# Antibody Fv variants against a DUF192 domain-containing protein

A loop phenylalanine, lying near a pair of arginines, marked the site studied here on a DUF192 domain-containing protein from Oxalobacteraceae. All structures and effects on binding were computed rather than measured.

Target sequence, possibly one domain of the protein: MRHLSIDVPDTEAGRLELMIATSSIERMRGLLGRAALGPRQGMLLPKCGMIHTFGMAYPIDVVYLDRRNRVLKVSPALAPRRMDGHWRARSVLELAAGVAQACGIRPGCALALPGGGGR

Starting Fv: VH: QVQLVQSGAEVKKPGSSVKVSCKASGGFSNNYVISWVRQAPGQGLEYLGEVLLIFDVTNYNKKFKGRVTITADKSTSTAYMELSSLRSEDTAVYYCARALVYIGDGSEKDYYWGQGTMVTVSS VL: DVVMTQSPLSLPVTLGQPASISCRSSQSLLGSNGNTYLNWFQQRPGQSPRRLIYKASTRDSGVPDRFSGSGSGTDFTLKISRVEAEDVGVYYCMQDSSNTLTFGQGTKLEIK

Antibody residues carry the prefix HC (heavy chain) or LC (light chain), and unprefixed residues belong to the target. Numbering is sequential along each chain and follows no antibody scheme.

In the starting model, HC Val33, HC Glu50 and HC Leu52 surrounded Phe54. Arg81 formed salt bridges with HC Glu50 and HC Glu108, while Arg82 paired with LC Asp96. CDR-H3 lay against the strand from Met83 to Gly85, and CDR-L1 faced the loop containing Pro76. Each design was built on and compared with the current lead, initially this Fv.

## HC Asn31→Arg

HC Asn31→Arg, in CDR-H1, left predicted binding essentially unchanged. The asparagine had only grazed Met83, whereas the longer arginine rested against it. Elsewhere, HC Phe55 lost contact with Met50, so one packing interaction may simply have replaced another. The mutation was not kept.

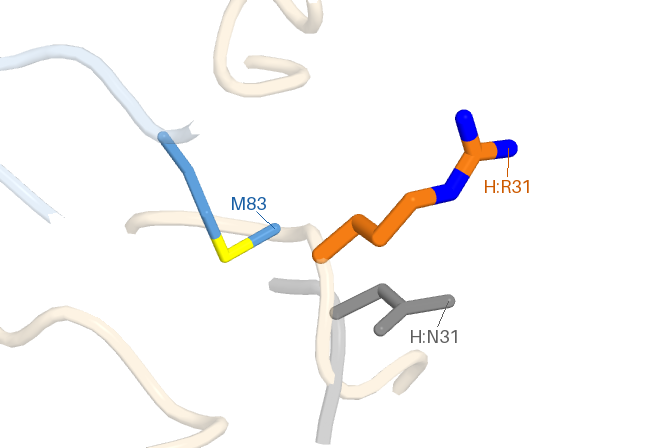
HC Asn31→Arg beside Met83, with the old side chain in gray, the new one in orange and the target in blue. These views use one predicted model apiece and draw its polar contacts as dashes; the text follows the consensus of the predictions, so the two can differ.

## HC Val101→Ile

The CDR-H3 mutation HC Val101→Ile came out level with the current lead in the prediction. Isoleucine preserved the valine's contact with Met83 and also reached Phe54. This nonpolar spot apparently had room for an extra carbon without rewarding it, and valine was retained.

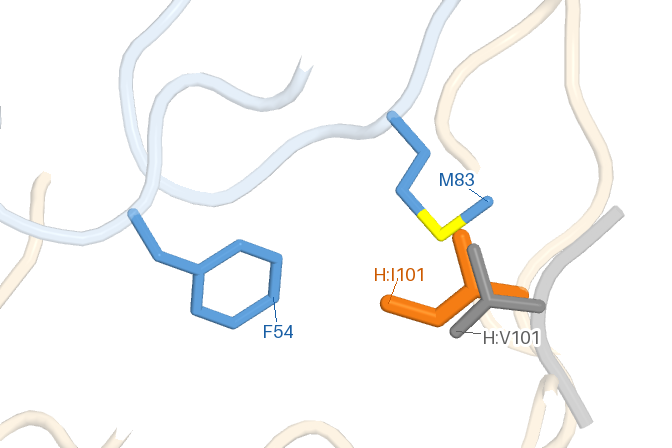
HC Val101→Ile with target residues Phe54 and Met83.

## HC Glu50→Trp

HC Glu50→Trp, in CDR-H2, made little difference to predicted binding. Tryptophan lay against Phe54 and Arg81 as glutamate had, but could not form the salt bridge to Arg81. HC Val101 gained contact with Phe54, and HC Val57 parted from His52. The broad indole ring may have compensated for the missing charge pair. The starting Fv remained the current lead.

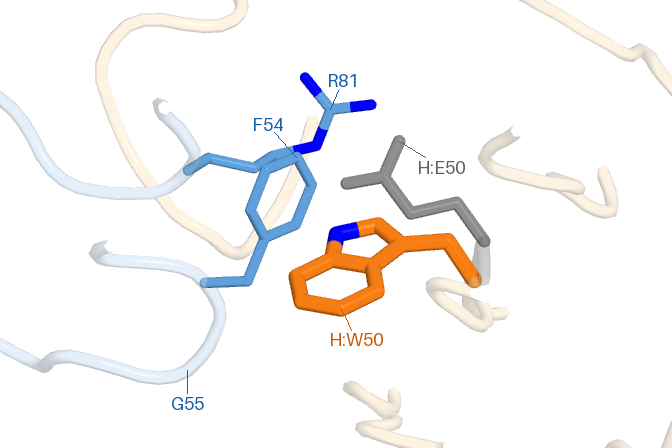
HC Glu50→Trp with target residues Phe54, Gly55 and Arg81.

## HC Gly104→Asn

HC Gly104→Asn, in CDR-H3, was predicted to boost binding. Glycine had made only marginal contact with Lys73 and Asp84. Asparagine hydrogen-bonded to Lys73 and the backbone of Gly85, while its own backbone bonded to that of Met83. HC Val101 also came to rest on Phe54.

A short amide can both donate and accept hydrogen bonds, which probably helped fasten the loop to these target strands. This design became the current lead.

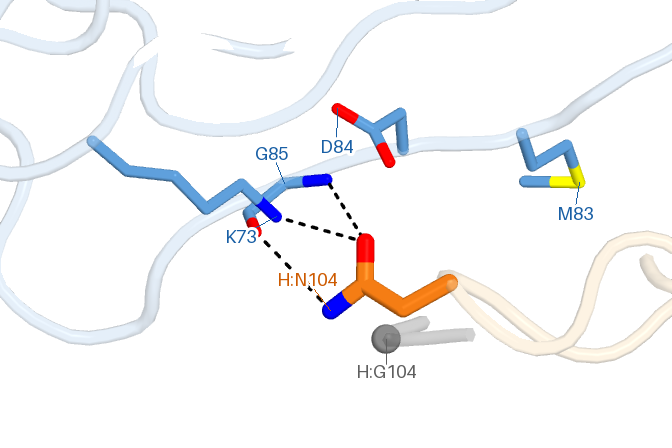
HC Gly104→Asn with target residues Lys73, Met83, Asp84 and Gly85.

## LC Asp96→Gly

Predicted binding held steady with LC Asp96→Gly, in CDR-L3. The salt bridge to Arg82 disappeared, as did the contact between HC Phe55 and Met50, but glycine maintained the hydrogen bond from its backbone to Arg82. The carboxylate therefore seemed to add little on balance. The mutation was not carried forward.

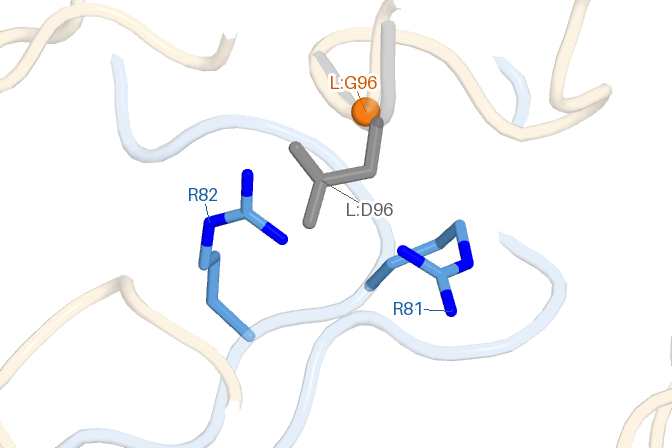
LC Asp96→Gly with target residues Arg81 and Arg82.

## HC Asn104→Tyr

The design bearing HC Asn104→Tyr came out behind in the prediction. Hydrogen bonds to Lys73, Met83 and Gly85 gave way to simple packing against Gly85. LC Asn99 picked up packing and a hydrogen bond at Gly55, while HC Phe55 lost Met50. The bulky ring was probably unable to reproduce the amide's close polar fit, and asparagine stayed.

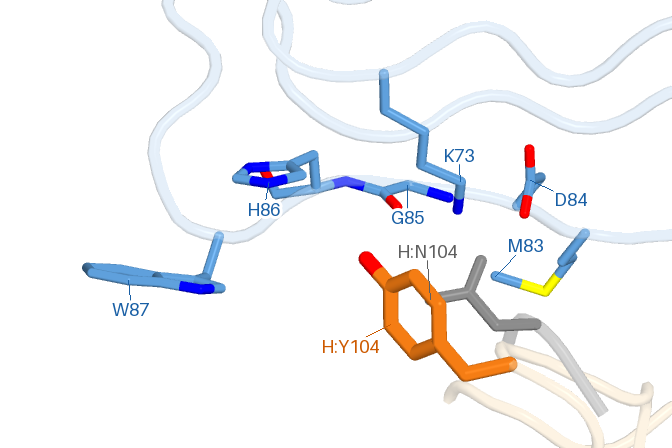
HC Asn104→Tyr with target Lys73 and the segment from Met83 to Trp87.

## LC Ser32→Gly

With LC Ser32→Gly, in CDR-L1, the design came out ahead in the prediction. Serine had leaned on Pro76 and hydrogen-bonded to its backbone. Glycine instead made a direct backbone-to-backbone hydrogen bond with Ala77. LC Tyr37 regained its starting contact with Ala79, while HC Val33 slipped off Phe54.

Removing the side chain plausibly let the two main chains meet more closely. The mutation joined HC Gly104→Asn in the current lead.

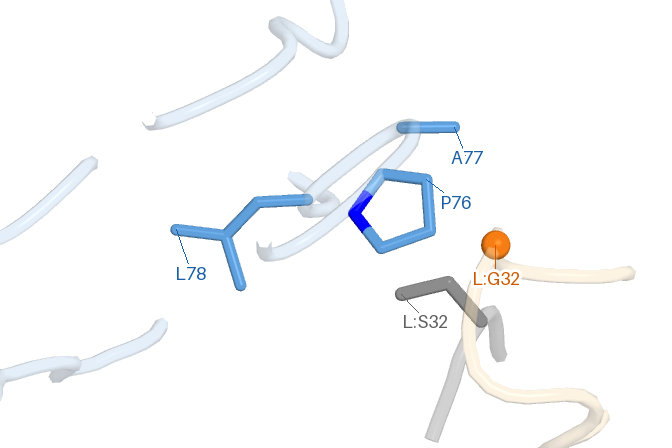
LC Ser32→Gly with target residues Pro76, Ala77 and Leu78.

## LC Asn99→Tyr

LC Asn99→Tyr, in CDR-L3, was predicted to be roughly neutral for binding. Asparagine had touched Gly55 and hydrogen-bonded to the backbones of Gly55 and Met56. Tyrosine lay across Gly55 and Ala57 without those bonds, and HC Val33 returned to Phe54. This target loop appeared to accept either polar or aromatic contact, and the current lead stood.

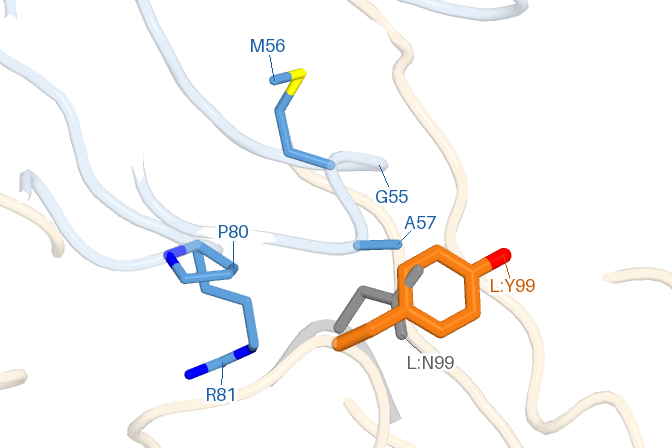
LC Asn99→Tyr with target residues Gly55, Met56, Ala57, Pro80 and Arg81.

## LC Asp96→Gly in the LC Gly32 background

Repeated on the current lead, LC Asp96→Gly again came out about even in the prediction. Here aspartate had formed salt bridges with both Arg81 and Arg82, and glycine kept only the backbone hydrogen bond to Arg82. HC Glu108 gained a salt bridge to Arg82, possibly covering the loss, and HC Val33 met Phe54. Aspartate was retained.

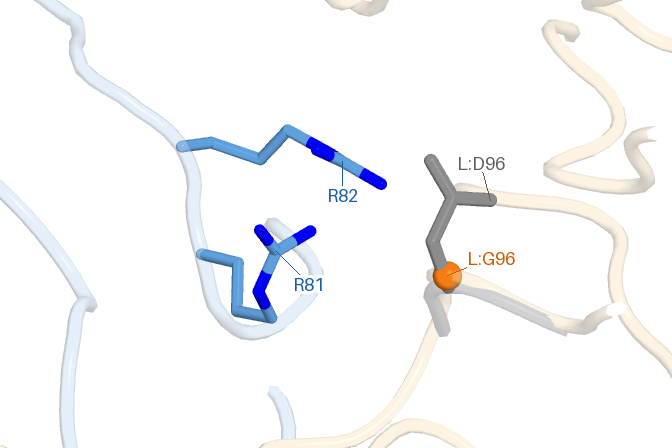
LC Asp96→Gly beside target residues Arg81 and Arg82.

## LC Tyr37→Lys

LC Tyr37→Lys, in CDR-L1, was predicted to diminish binding sharply. Tyrosine had rested against Ala79 and Arg82. Lysine still touched Arg82, but lost Ala79 and placed a positive charge close to the arginine's own. Repulsion and the loss of the aromatic surface probably both contributed, although this mutation could not separate them. Renewed contact between HC Val33 and Phe54 did not rescue the design, which was dropped.

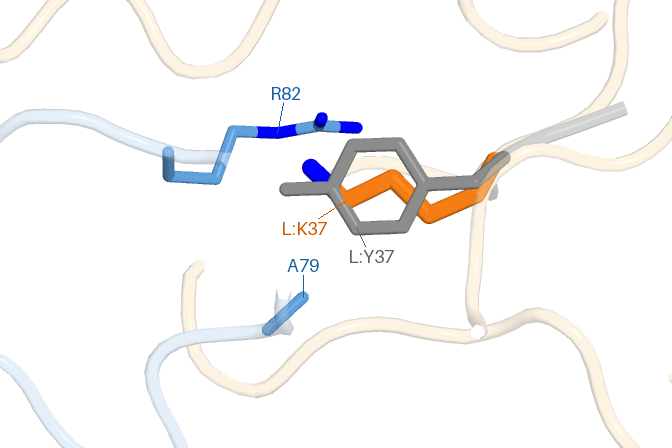
LC Tyr37→Lys with target residues Ala79 and Arg82.

## LC Ser97→Thr

The prediction scarcely moved with LC Ser97→Thr, in CDR-L3. Both side chains merely brushed Ala79 and Pro80, so the added methyl group apparently had little to engage. HC Val33 again reached Phe54, a contact that came and went without tracking the outcomes. Serine was kept.

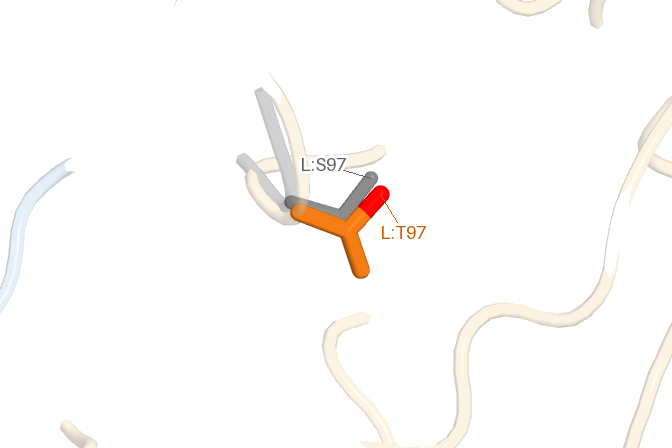
LC Ser97→Thr, with no target residue near enough to be drawn.

## HC Asn104→Pro

HC Asn104→Pro came out behind the current lead in the prediction. Asparagine had lain against Asp84 while hydrogen-bonding to Lys73, Met83 and Gly85, but proline made no persistent contact with the target. It lacks both a polar side chain and a backbone NH, and its ring may also have constrained the loop unfavorably. The design was set aside.

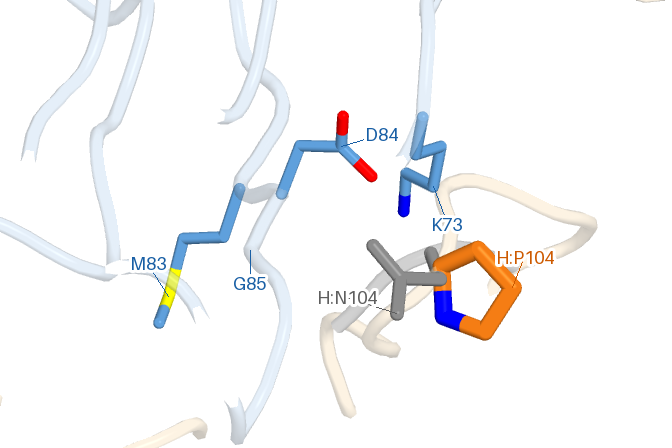
HC Asn104→Pro with target residues Lys73, Met83, Asp84 and Gly85.

## HC Asn104→Leu

HC Asn104→Leu was predicted to diminish binding. Leucine only skimmed Gly85, giving up the asparagine's hydrogen bonds and its contact with Asp84, and HC Phe55 separated from Met50. Because leucine roughly resembles asparagine in shape, the result suggested that the polar amide mattered more than filling the space. The current lead was unchanged.

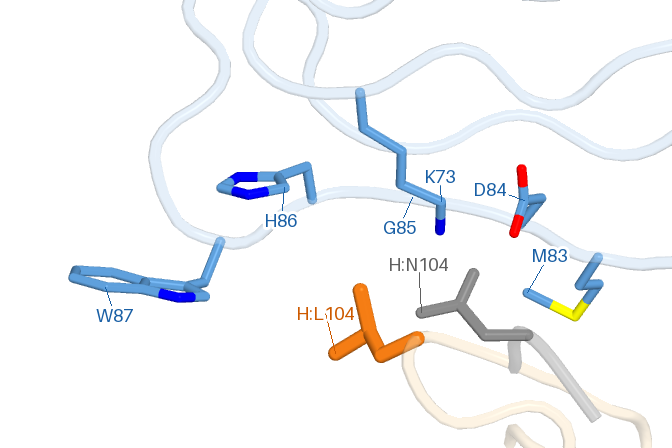
HC Asn104→Leu with target Lys73 and the segment from Met83 to Trp87.

## LC Gly32→Ile

The design carrying LC Gly32→Ile came out far behind in the prediction. Isoleucine pressed against Pro76 and Ala77, and HC Val33 recovered Phe54, but the main-chain hydrogen bond with Ala77 was gone. The bulky, β-branched side chain probably held the two backbones apart, at a cost that added packing could not repay. Glycine stayed.

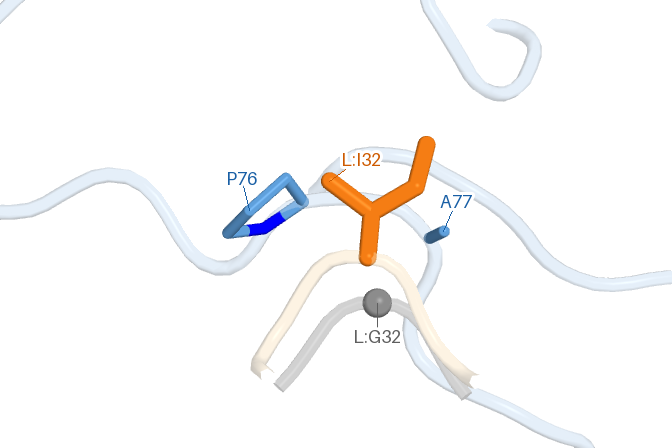
LC Gly32→Ile with target residues Pro76 and Ala77.

## LC Gly32→Thr

At the same position, LC Gly32→Thr was predicted to diminish binding. Threonine contacted Pro76 and Ala77 and, like the original serine, hydrogen-bonded to the backbone of Pro76 instead of Ala77. Its hydroxyl and smaller size may explain why it cost less than isoleucine. The mutation was not adopted.

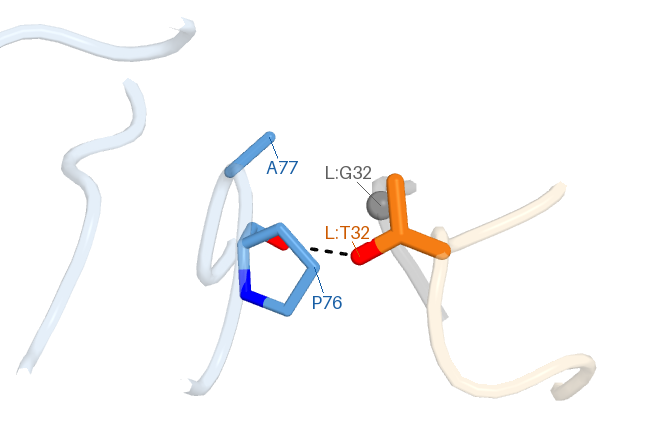
LC Gly32→Thr with target residues Pro76 and Ala77.

## LC Asn33→Phe

LC Asn33→Phe, at the next position in CDR-L1, came out behind in the prediction. Asparagine had hardly reached Pro76, whereas phenylalanine lay against both Ser75 and Pro76. No interaction was seen to be lost, so the contacts did not explain the decline. The current lead kept its asparagine.

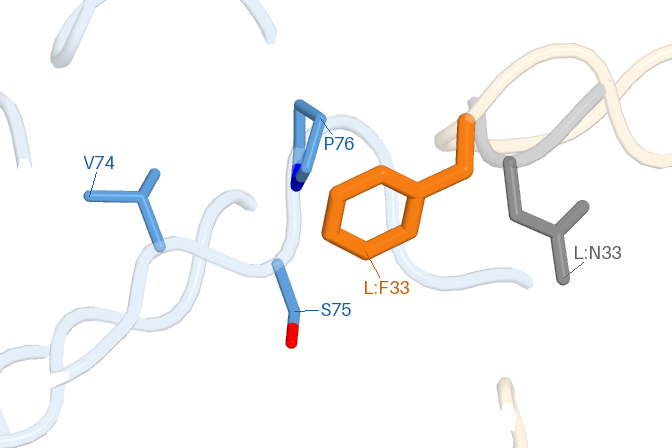
LC Asn33→Phe with target residues Val74, Ser75 and Pro76.

## HC Tyr102→Ser

HC Tyr102→Ser, in CDR-H3, was predicted to boost binding. Neither residue made more than glancing contact with Met83. HC Val33 settled back onto Phe54, but it had also done so in neutral and unfavorable designs, so the contacts left the gain unexplained. An indirect effect on the shape of the loop was one possibility. This design became the current lead.

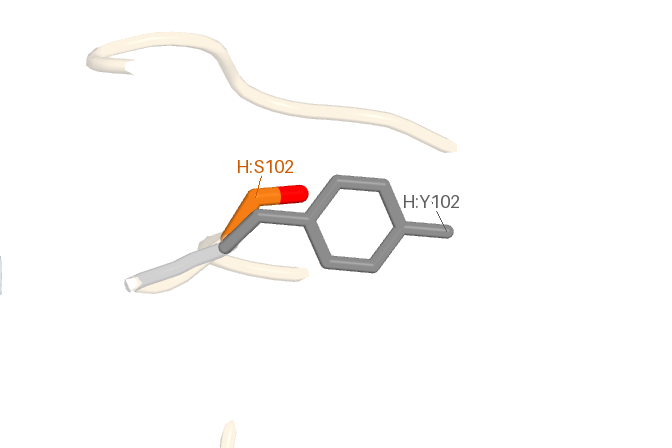
HC Tyr102→Ser, with no target residue near enough to be drawn.

## The Fv with HC Tyr102→Ser, HC Gly104→Asn and LC Ser32→Gly

The best design in the series combined these three mutations and came out far ahead of the starting Fv in the prediction. Its interface was modelled with moderate confidence.

Final Fv: VH: QVQLVQSGAEVKKPGSSVKVSCKASGGFSNNYVISWVRQAPGQGLEYLGEVLLIFDVTNYNKKFKGRVTITADKSTSTAYMELSSLRSEDTAVYYCARALVSINDGSEKDYYWGQGTMVTVSS VL: DVVMTQSPLSLPVTLGQPASISCRSSQSLLGGNGNTYLNWFQQRPGQSPRRLIYKASTRDSGVPDRFSGSGSGTDFTLKISRVEAEDVGVYYCMQDSSNTLTFGQGTKLEIK

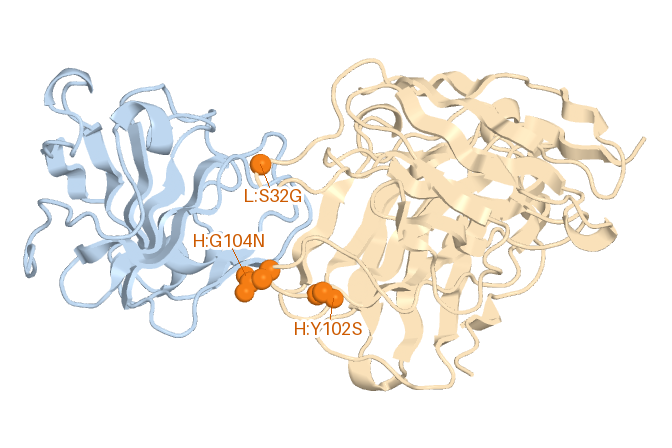
The whole final complex, with the target in pale blue, the Fv in pale orange and the side chains that differ from the start as orange spheres.

## What the predictions favored at this site

The predictions favored small residues able to hydrogen-bond with the target's backbone. HC Asn104 linked Lys73 and the strand from Met83 to Gly85, and ranked above glycine, tyrosine, proline and leucine. LC Gly32 paired with the main chain of Ala77 and ranked above serine, threonine and especially isoleucine. Serine was also preferred to tyrosine at HC position 102, for reasons that remained unclear.

Nonpolar residues covered the target's hydrophobic patch in the final model. HC Val33, HC Leu52, HC Val57 and HC Val101 gathered around Phe54, HC Phe55 met Met28 and His52, and HC Ile103 lay on Met50 and Met83. Of these antibody residues, only HC Val101 was varied, and isoleucine served about equally well.

Beside Arg82, the aromatic LC Tyr37 was strongly favored over lysine. HC Glu50, HC Glu108 and LC Asp96 supplied salt bridges to the arginine pair, although HC Glu50 and LC Asp96 could each be replaced with little predicted effect.

The features to avoid were thus a positive charge close to Arg82, a side chain at LC position 32, a bulky ring at LC position 33 and loss of the amide at HC position 104. Larger side chains that merely added packing brought no predicted gain in binding.